# Side-chain replacements in a minibinder against a Streptomyces reverse transcriptase/maturase

The target is a Streptomyces reverse transcriptase/maturase family protein, or possibly one domain of it.

Target sequence: GFRPNRRAHDAIAEIVYLAQRGYEVVLEADIEACFDNIDHVALMDRLRARISDKRVLALVKAFLKAGVMHHGIAKDTLTGTPQGGILSPLLANIALSALDEHFHAQWQSLMSGKYQREKRRKTGTGNWRLVRYADDFVVLVSGPAQRAEALREQVADVLAPLGLRLSD

Starting binder: QLPNDEEAILEHVYERFTPEQARDFLRRFRRRLRRASSSSSGSSRRRRRYVVVRRPDIFALLQELLEDFQ

This is the structural model for those sequences.
Amino acid sequence: GFRPNRRAHDAIAEIVYLAQRGYEVVLEADIEACFDNIDHVALMDRLRARISDKRVLALVKAFLKAGVMHHGIAKDTLTGTPQGGILSPLLANIALSALDEHFHAQWQSLMSGKYQREKRRKTGTGNWRLVRYADDFVVLVSGPAQRAEALREQVADVLAPLGLRLSD
Amino acid sequence: QLPNDEEAILEHVYERFTPEQARDFLRRFRRRLRRASSSSSGSSRRRRRYVVVRRPDIFALLQELLEDFQ
Repeated sequence: GFRPNRRAHDAIAEIVYLAQRGYEVVLEADIEACFDNIDHVALMDRLRARISDKRVLALVKAFLKAGVMHHGIAKDTLTGTPQGGILSPLLANIALSALDEHFHAQWQSLMSGKYQREKRRKTGTGNWRLVRYADDFVVLVSGPAQRAEALREQVADVLAPLGLRLSD
Repeated sequence: QLPNDEEAILEHVYERFTPEQARDFLRRFRRRLRRASSSSSGSSRRRRRYVVVRRPDIFALLQELLEDFQ
């Protein structure tokens, strides 16, 4: 059956599932309120990859123009209580799907096979998975804690072209 | 009666949480991760950039959150 609005439930389940499999180290970070400097071109490029309806694209462009005047979603993440932001959950998901893509590609390339994961575990390289719902995310790591620190830099690098920054 | 193991946690979440409650739970979980990994309680003026937490802490946090979330 079809069950809409279960994505947050699925994120919780993934955290529990990964914890059961030895993903014991967690990278937790917030996206800073530097969202005022969001790169609209990069964001719209990501949107066009998912939506072909020009009326919707025009509406989003108009929304982004208004959002710049109201300091955007990044302010909400800085407070730790996302509220009052003018960017919709849709735009947050479009922007942050860049994280999904990055970590999925790493998983498929480096960690998809049981032997690959075992070798990475034995050598101390580690294995990791992103769990995200909207602007709430963590990276769960099976490996040394230093890996989570290195992964923070990867997250920052993925977000930078979109004008998004992690809180200091 | 609150669940106290991993399987019961998932059953509770899928049977009892609305989408809004599930999102709120995730936010509380993230806040609790920061508290669990902090060696100092004096840094209230500054948000943590990231944290590292081990498995025993993760399950304890999930269980505590389910009990508190009621």

All structures and outcomes here are computed predictions, and none has been measured experimentally.

## E6→Y/F25→M/F29→L/R31→K

Binder E6, in helix 1, touches target V16 and Q20. In helix 2, F25 and F29 meet target I12 and I15 respectively, while R31 has no lasting partner. With these replacements, binding is expected to decrease, so the starting binder remains the working design. Y6 moves to target A13, E14 and Y17. M25 and L29 keep the old partners but may cover them less fully than aromatic rings do.

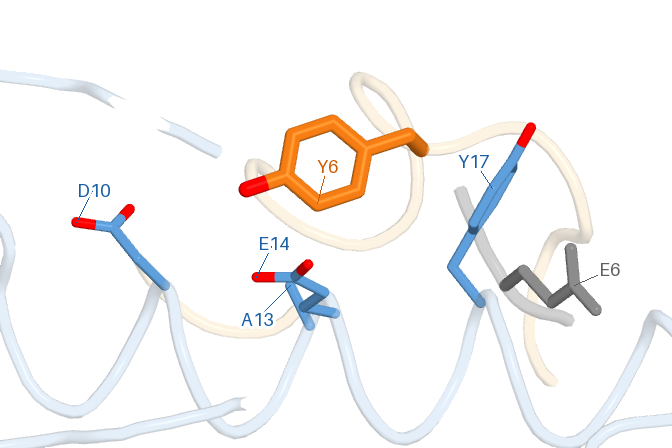
E6→Y near target D10, A13, E14 and Y17, with the old side chain gray, the new one orange and target residues blue. Each close-up shows one of several predicted models, with close polar atoms joined by dashes; the text counts only contacts that most of the models share.

## P19→M/R55→K

Binder P19, in helix 2, rests against target N5 and H9, and R55, in helix 3, against target E24. The predicted effect is that binding gets neither stronger nor weaker, and the pair is dropped. M19 reaches target R7 and K55 target Q20, apparently an even trade.

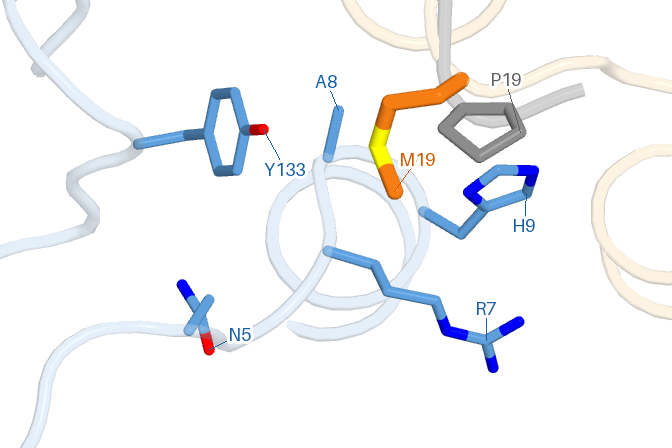
P19→M near target N5, R7 and H9.

## F17→L/R49→H/V51→A/F59→M

In the binder's loops, F17 contacts target H9 and I12, while R49 grazes target R152 and D168. Strand residue V51 pairs with the backbone of target E28, and F59 in helix 3 touches target Q20. With these replacements the complex is predicted to be more stable, and this becomes the working design.

The strand changes register: H49, A51 and V53 now form backbone hydrogen bonds with target E28, V26 and E24, and Y50 gains target V25 and A145. This longer pairing plausibly explains the gain, though no single replacement can be credited.

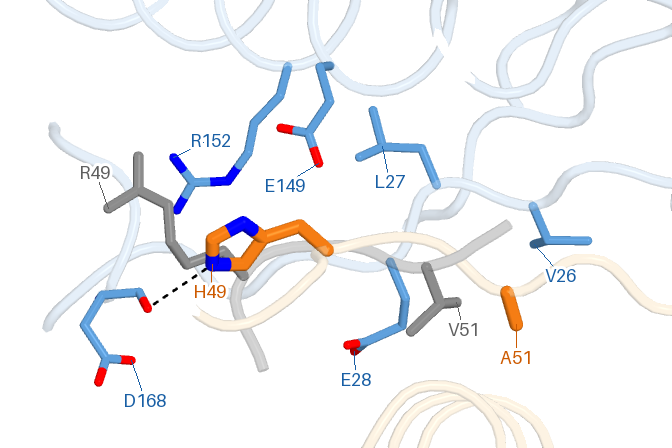
R49→H/V51→A near target V26, E28, R152 and D168.

## P19→E/V53→M

Binder P19 touches target N5 and H9, and V53 pairs with target E24. This design is predicted to match the working design and is not kept. M53 preserves the pairing, while E19 hydrogen-bonds to target A8, H9 and Y133, perhaps only repaying the cost of stripping water from its carboxylate.

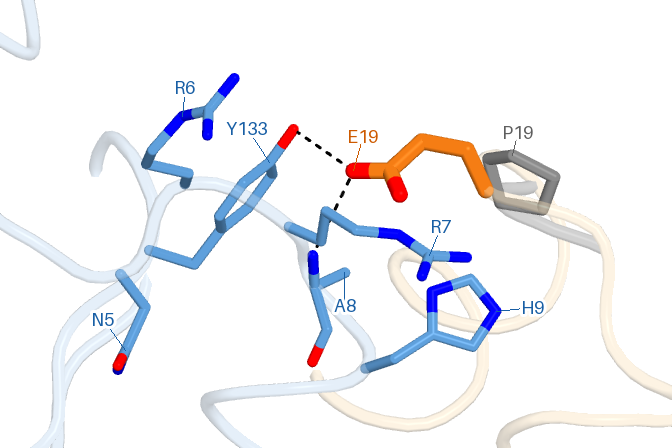
P19→E near target R7, A8, H9 and Y133.

## L33→R/Y50→E

Binder L33, in helix 2, covers target V26, and Y50 lies across target V25, A145, A148 and E149. Binding is expected to fall sharply relative to the working design. Neither new residue holds a contact. Charges probably suit these largely nonpolar spots poorly, and target E149 may repel E50.

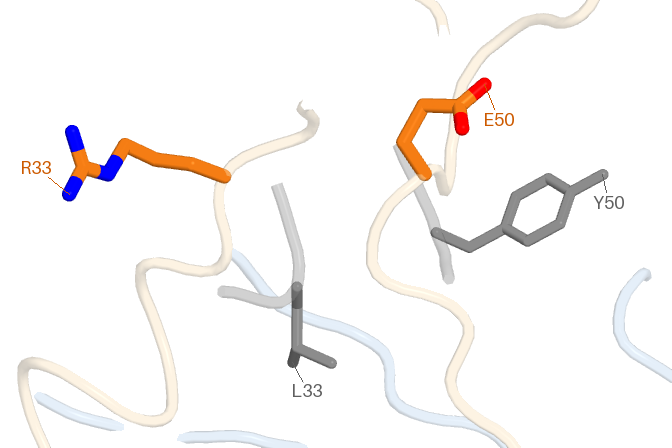
The binder replacements L33→R/Y50→E.

## Y14→H/H49→Q/V52→N/L62→W

Binder Y14, in helix 1, hydrogen-bonds to target D10, H49 pairs with target E28, and V52 skims target V25. L62, in helix 3, covers target I15 and V16. Predicted binding is essentially unchanged, so the working design stands. In a shifted pose, H14 loses target D10, N52 takes over pairing with target E28, and W62 meets target I12 and V16. Gains and losses may cancel.

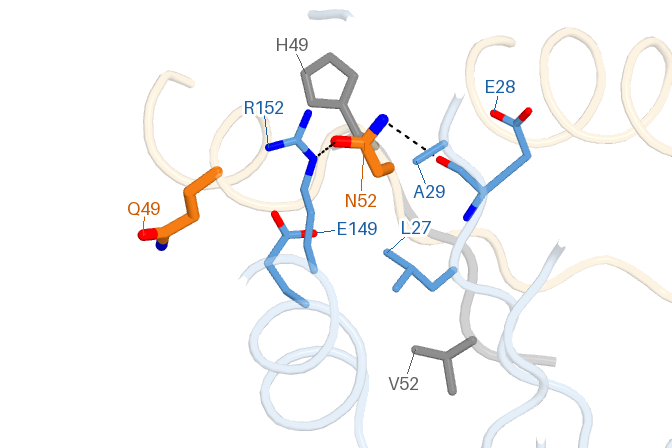
H49→Q/V52→N near target E28, E149 and R152.

## E6→D/T18→S/R23→M/L26→E

Binder E6 forms a salt bridge with target R21, and loop residue T18 brushes target H9. In helix 2, R23 touches target Y133, while L26 nestles among target A8, A11, I12 and Y133. The modelled complex becomes far less stable. The pose moves, and E26 retains only target A8 and I12. A carboxylate in this nonpolar site is a likely cause.

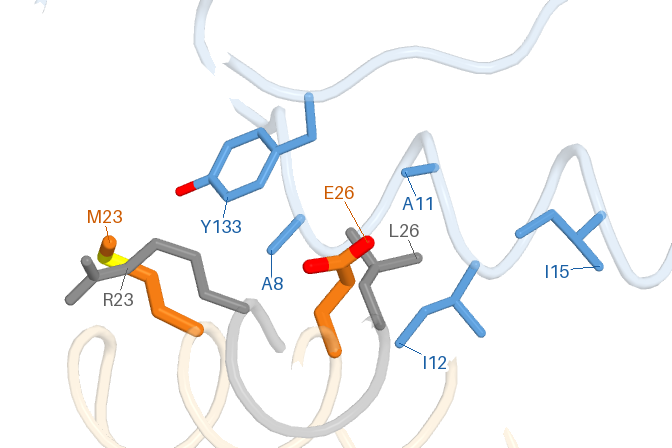
R23→M/L26→E near target A8, A11, I12 and Y133.

## L26→A/Y50→V

Binder L26 occupies the patch around target I12, and Y50 the patch around target A145. This design is predicted to underperform the working design badly. No reliable bound arrangement emerges, so new contacts cannot be described, but shrinking both side chains presumably removes too much packing.

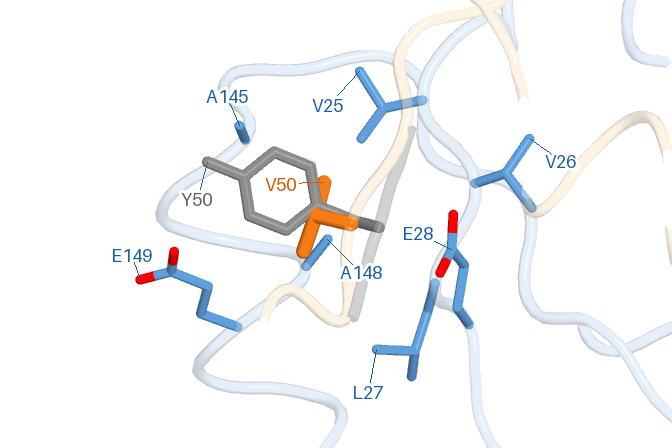
Y50→V with target V25, A145, A148 and E149.

## Y50→M/L62→A

Binder Y50 spans target V25 and the helix bearing A145, while L62 covers target I15 and V16. Binding is expected to decrease. M50 holds that helix but loses target V25, and A62 has no persistent contact, suggesting that both sites reward bulk.

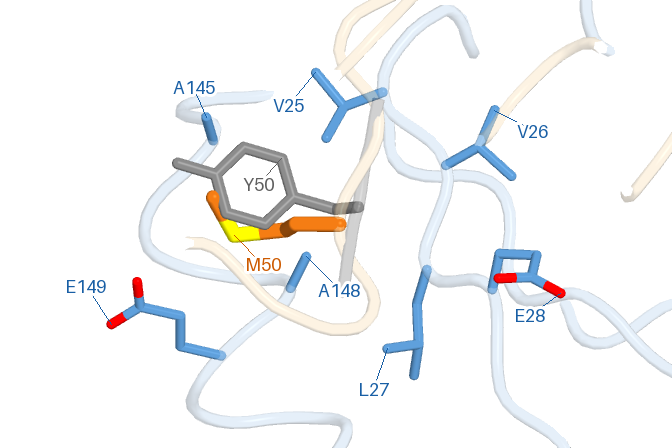
Y50→M near target V25, A145, A148 and E149.

## L10→M/L17→I/R27→A/F29→L

Binder L10, in helix 1, touches target A13 and V16, and the L17 backbone bonds to target H9. In helix 2, R27 forms a salt bridge with target D136, and F29 meets target I15. The predicted effect is much weaker binding. M10 trades target V16 for I12, A27 loses the bridge, and I17 and L29 keep their partners. The missing charge and aromatic ring may both contribute.

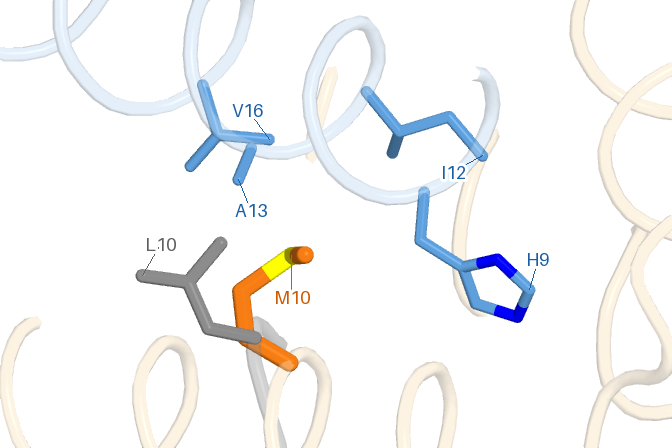
L10→M near target I12, A13 and V16.

## L17→K/P19→D/R34→K/L62→Q

Binder L17 and P19 contact target H9, R34 in helix 2 bridges to target E28 and D30, and L62 covers target I15 and V16. The resulting complex is computed to be far less stable. The binder shifts, K17 and D19 largely disengage, K34 keeps only target D30, and Q62 only target V16. Losses at several sites probably add up.

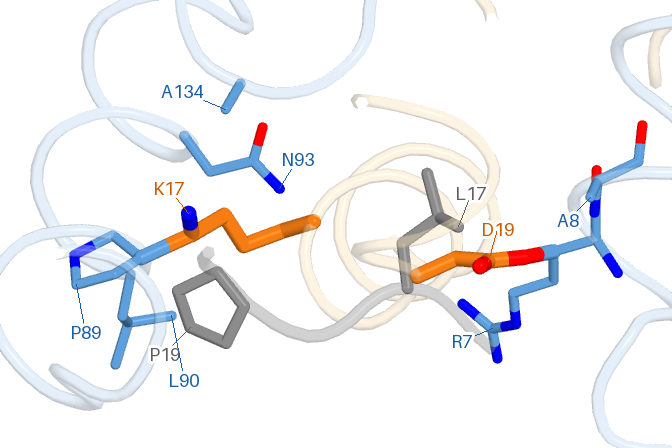
L17→K/P19→D near target R7 and A8.

## F25→L/L62→K

Binder F25 lies against target I12, and L62 against target I15 and V16. This design is predicted to fall far short of the working design. L25 keeps its partner, but K62 only grazes target V16 and Q20, consistent with a charge being unwelcome on that hydrophobic face.

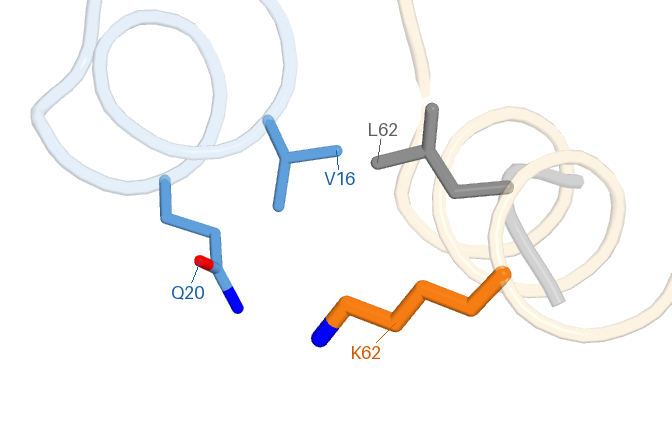
L62→K near target V16 and Q20.

## I9→L/L33→K

Binder I9, in helix 1, touches target V16, and L33 touches target V26. Binding is expected to drop steeply. In an altered pose, L9 disengages and K33 leaves target V26 for E28. As with arginine here, a nearby acid seems not to compensate for lost hydrophobic packing.

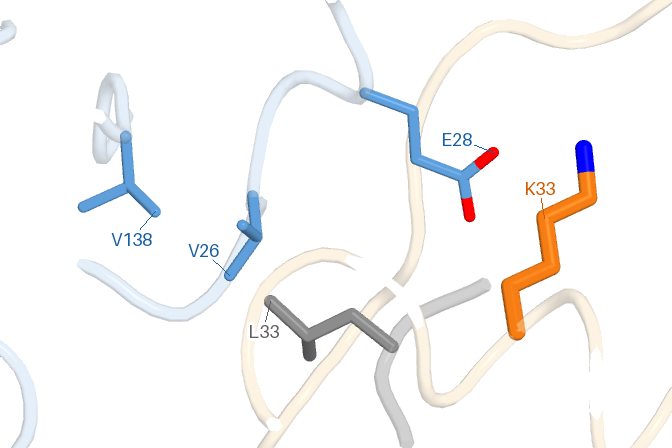
L33→K near target V26, E28 and V138.

## L26→K/R47→E

Binder L26 sits among target A8, A11, I12 and Y133, whereas loop residue R47 has no regular partner. Predicted binding gets much weaker. The binder cannot be placed with confidence, so contacts offer no explanation, although burying K26 would probably be costly.

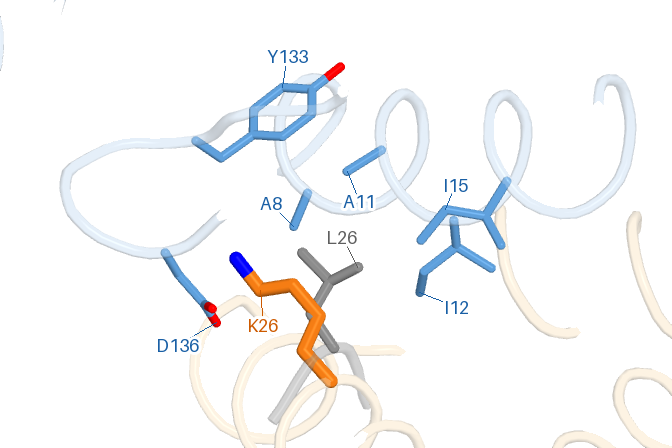
L26→K with target A8, A11, I12 and Y133.

## L33→V/I58→L

Binder L33 contacts target V26, and I58, in helix 3, target A19. With this pair the complex is predicted to be more stable, and both replacements enter the working design. V33 touches target V26 and E28, while L58 keeps its partner. Binder F29 gains target V26 and M59 gains target A19, suggesting that the reshaped nonpolar side chains let their neighbours settle closer.

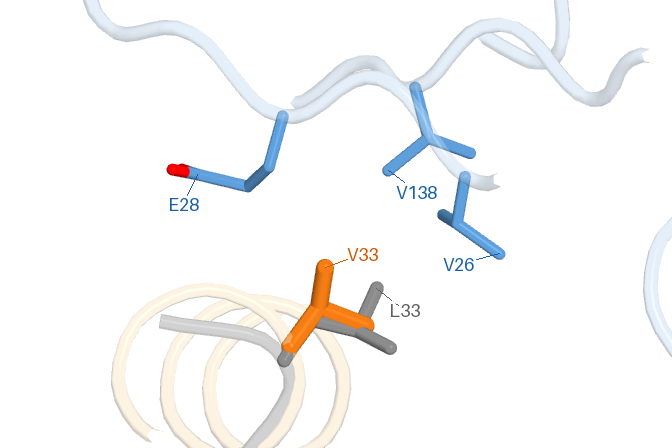
L33→V near target V26, E28 and V138.

## P19→E/V53→M alongside V33 and L58

Binder P19 still touches target N5 and H9, and V53 pairs with target E24. This design is predicted to outbind the working design and replaces it. E19 forms a salt bridge with target R7, and M53 adds packing against target V26. Neither interaction appears when the same pair is tried earlier, so its value seems to depend on the surrounding residues.

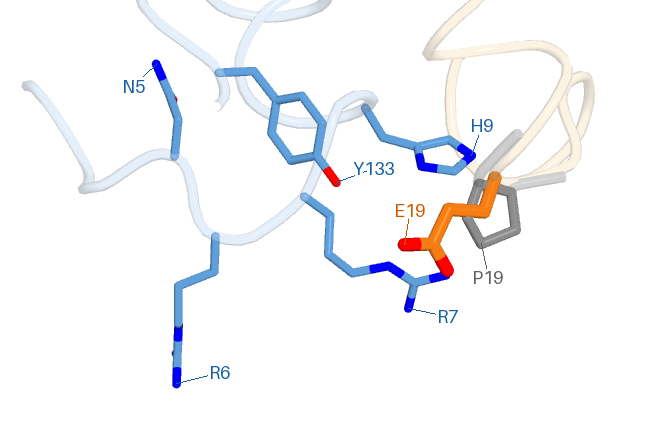
P19→E near target N5, R7 and H9.

## L10→V/V13→L/L17→Y/R55→Q

Binder L10 touches target D10 and A13, its helix neighbour V13 touches target H9 and I12, and L17 bonds to target H9. R55 contacts target E24 and hydrogen-bonds to the backbone of target Q20. Binding is expected to decrease greatly. V10 loses target D10, L13 adds target A13, and Y17 keeps its bond. Q55 releases target Q20 and M53 slips off target V26, which may loosen this end of the interface.

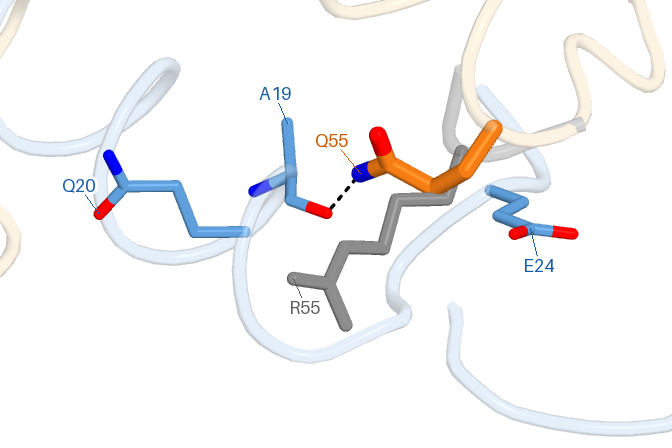
R55→Q near target A19, Q20 and E24.

## What the predictions favor

The best design carries F17→L/P19→E/L33→V/R49→H/V51→A/V53→M/I58→L/F59→M and is predicted to bind far better than the starting binder.

Final binder: QLPNDEEAILEHVYERLTEEQARDFLRRFRRRVRRASSSSSGSSRRRRHYAVMRRPDLMALLQELLEDFQ

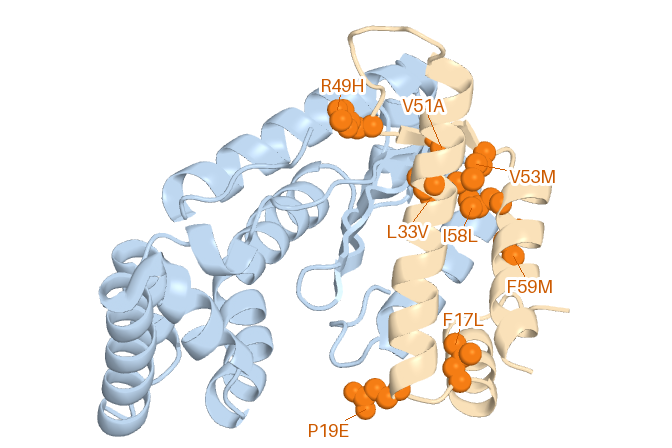
The final complex, with the target pale blue, the binder pale orange and replaced side chains as orange spheres.

Because replacements always come in groups, preferences at single positions are inferences. The predictions favor a hydrophobic core: binder L26 between target A8, A11, I12 and Y133, phenylalanines at 25 and 29 over target I12 and I15, and a large nonpolar residue at 62 against target V16. They also favor a compact nonpolar residue at binder position 33 over target V26, and a strand pairing positions 49, 51 and 53 with target E28, V26 and E24, anchored by tyrosine at 50.

Charges fit best around this core, with binder E19 facing target R7, R30 and R34 facing the acidic patch around target E28, and R55 beside target Q20 and E24. The predictions argue against charged residues at binder positions 26, 33, 50 and 62, and against small side chains at 26, 50 and 62.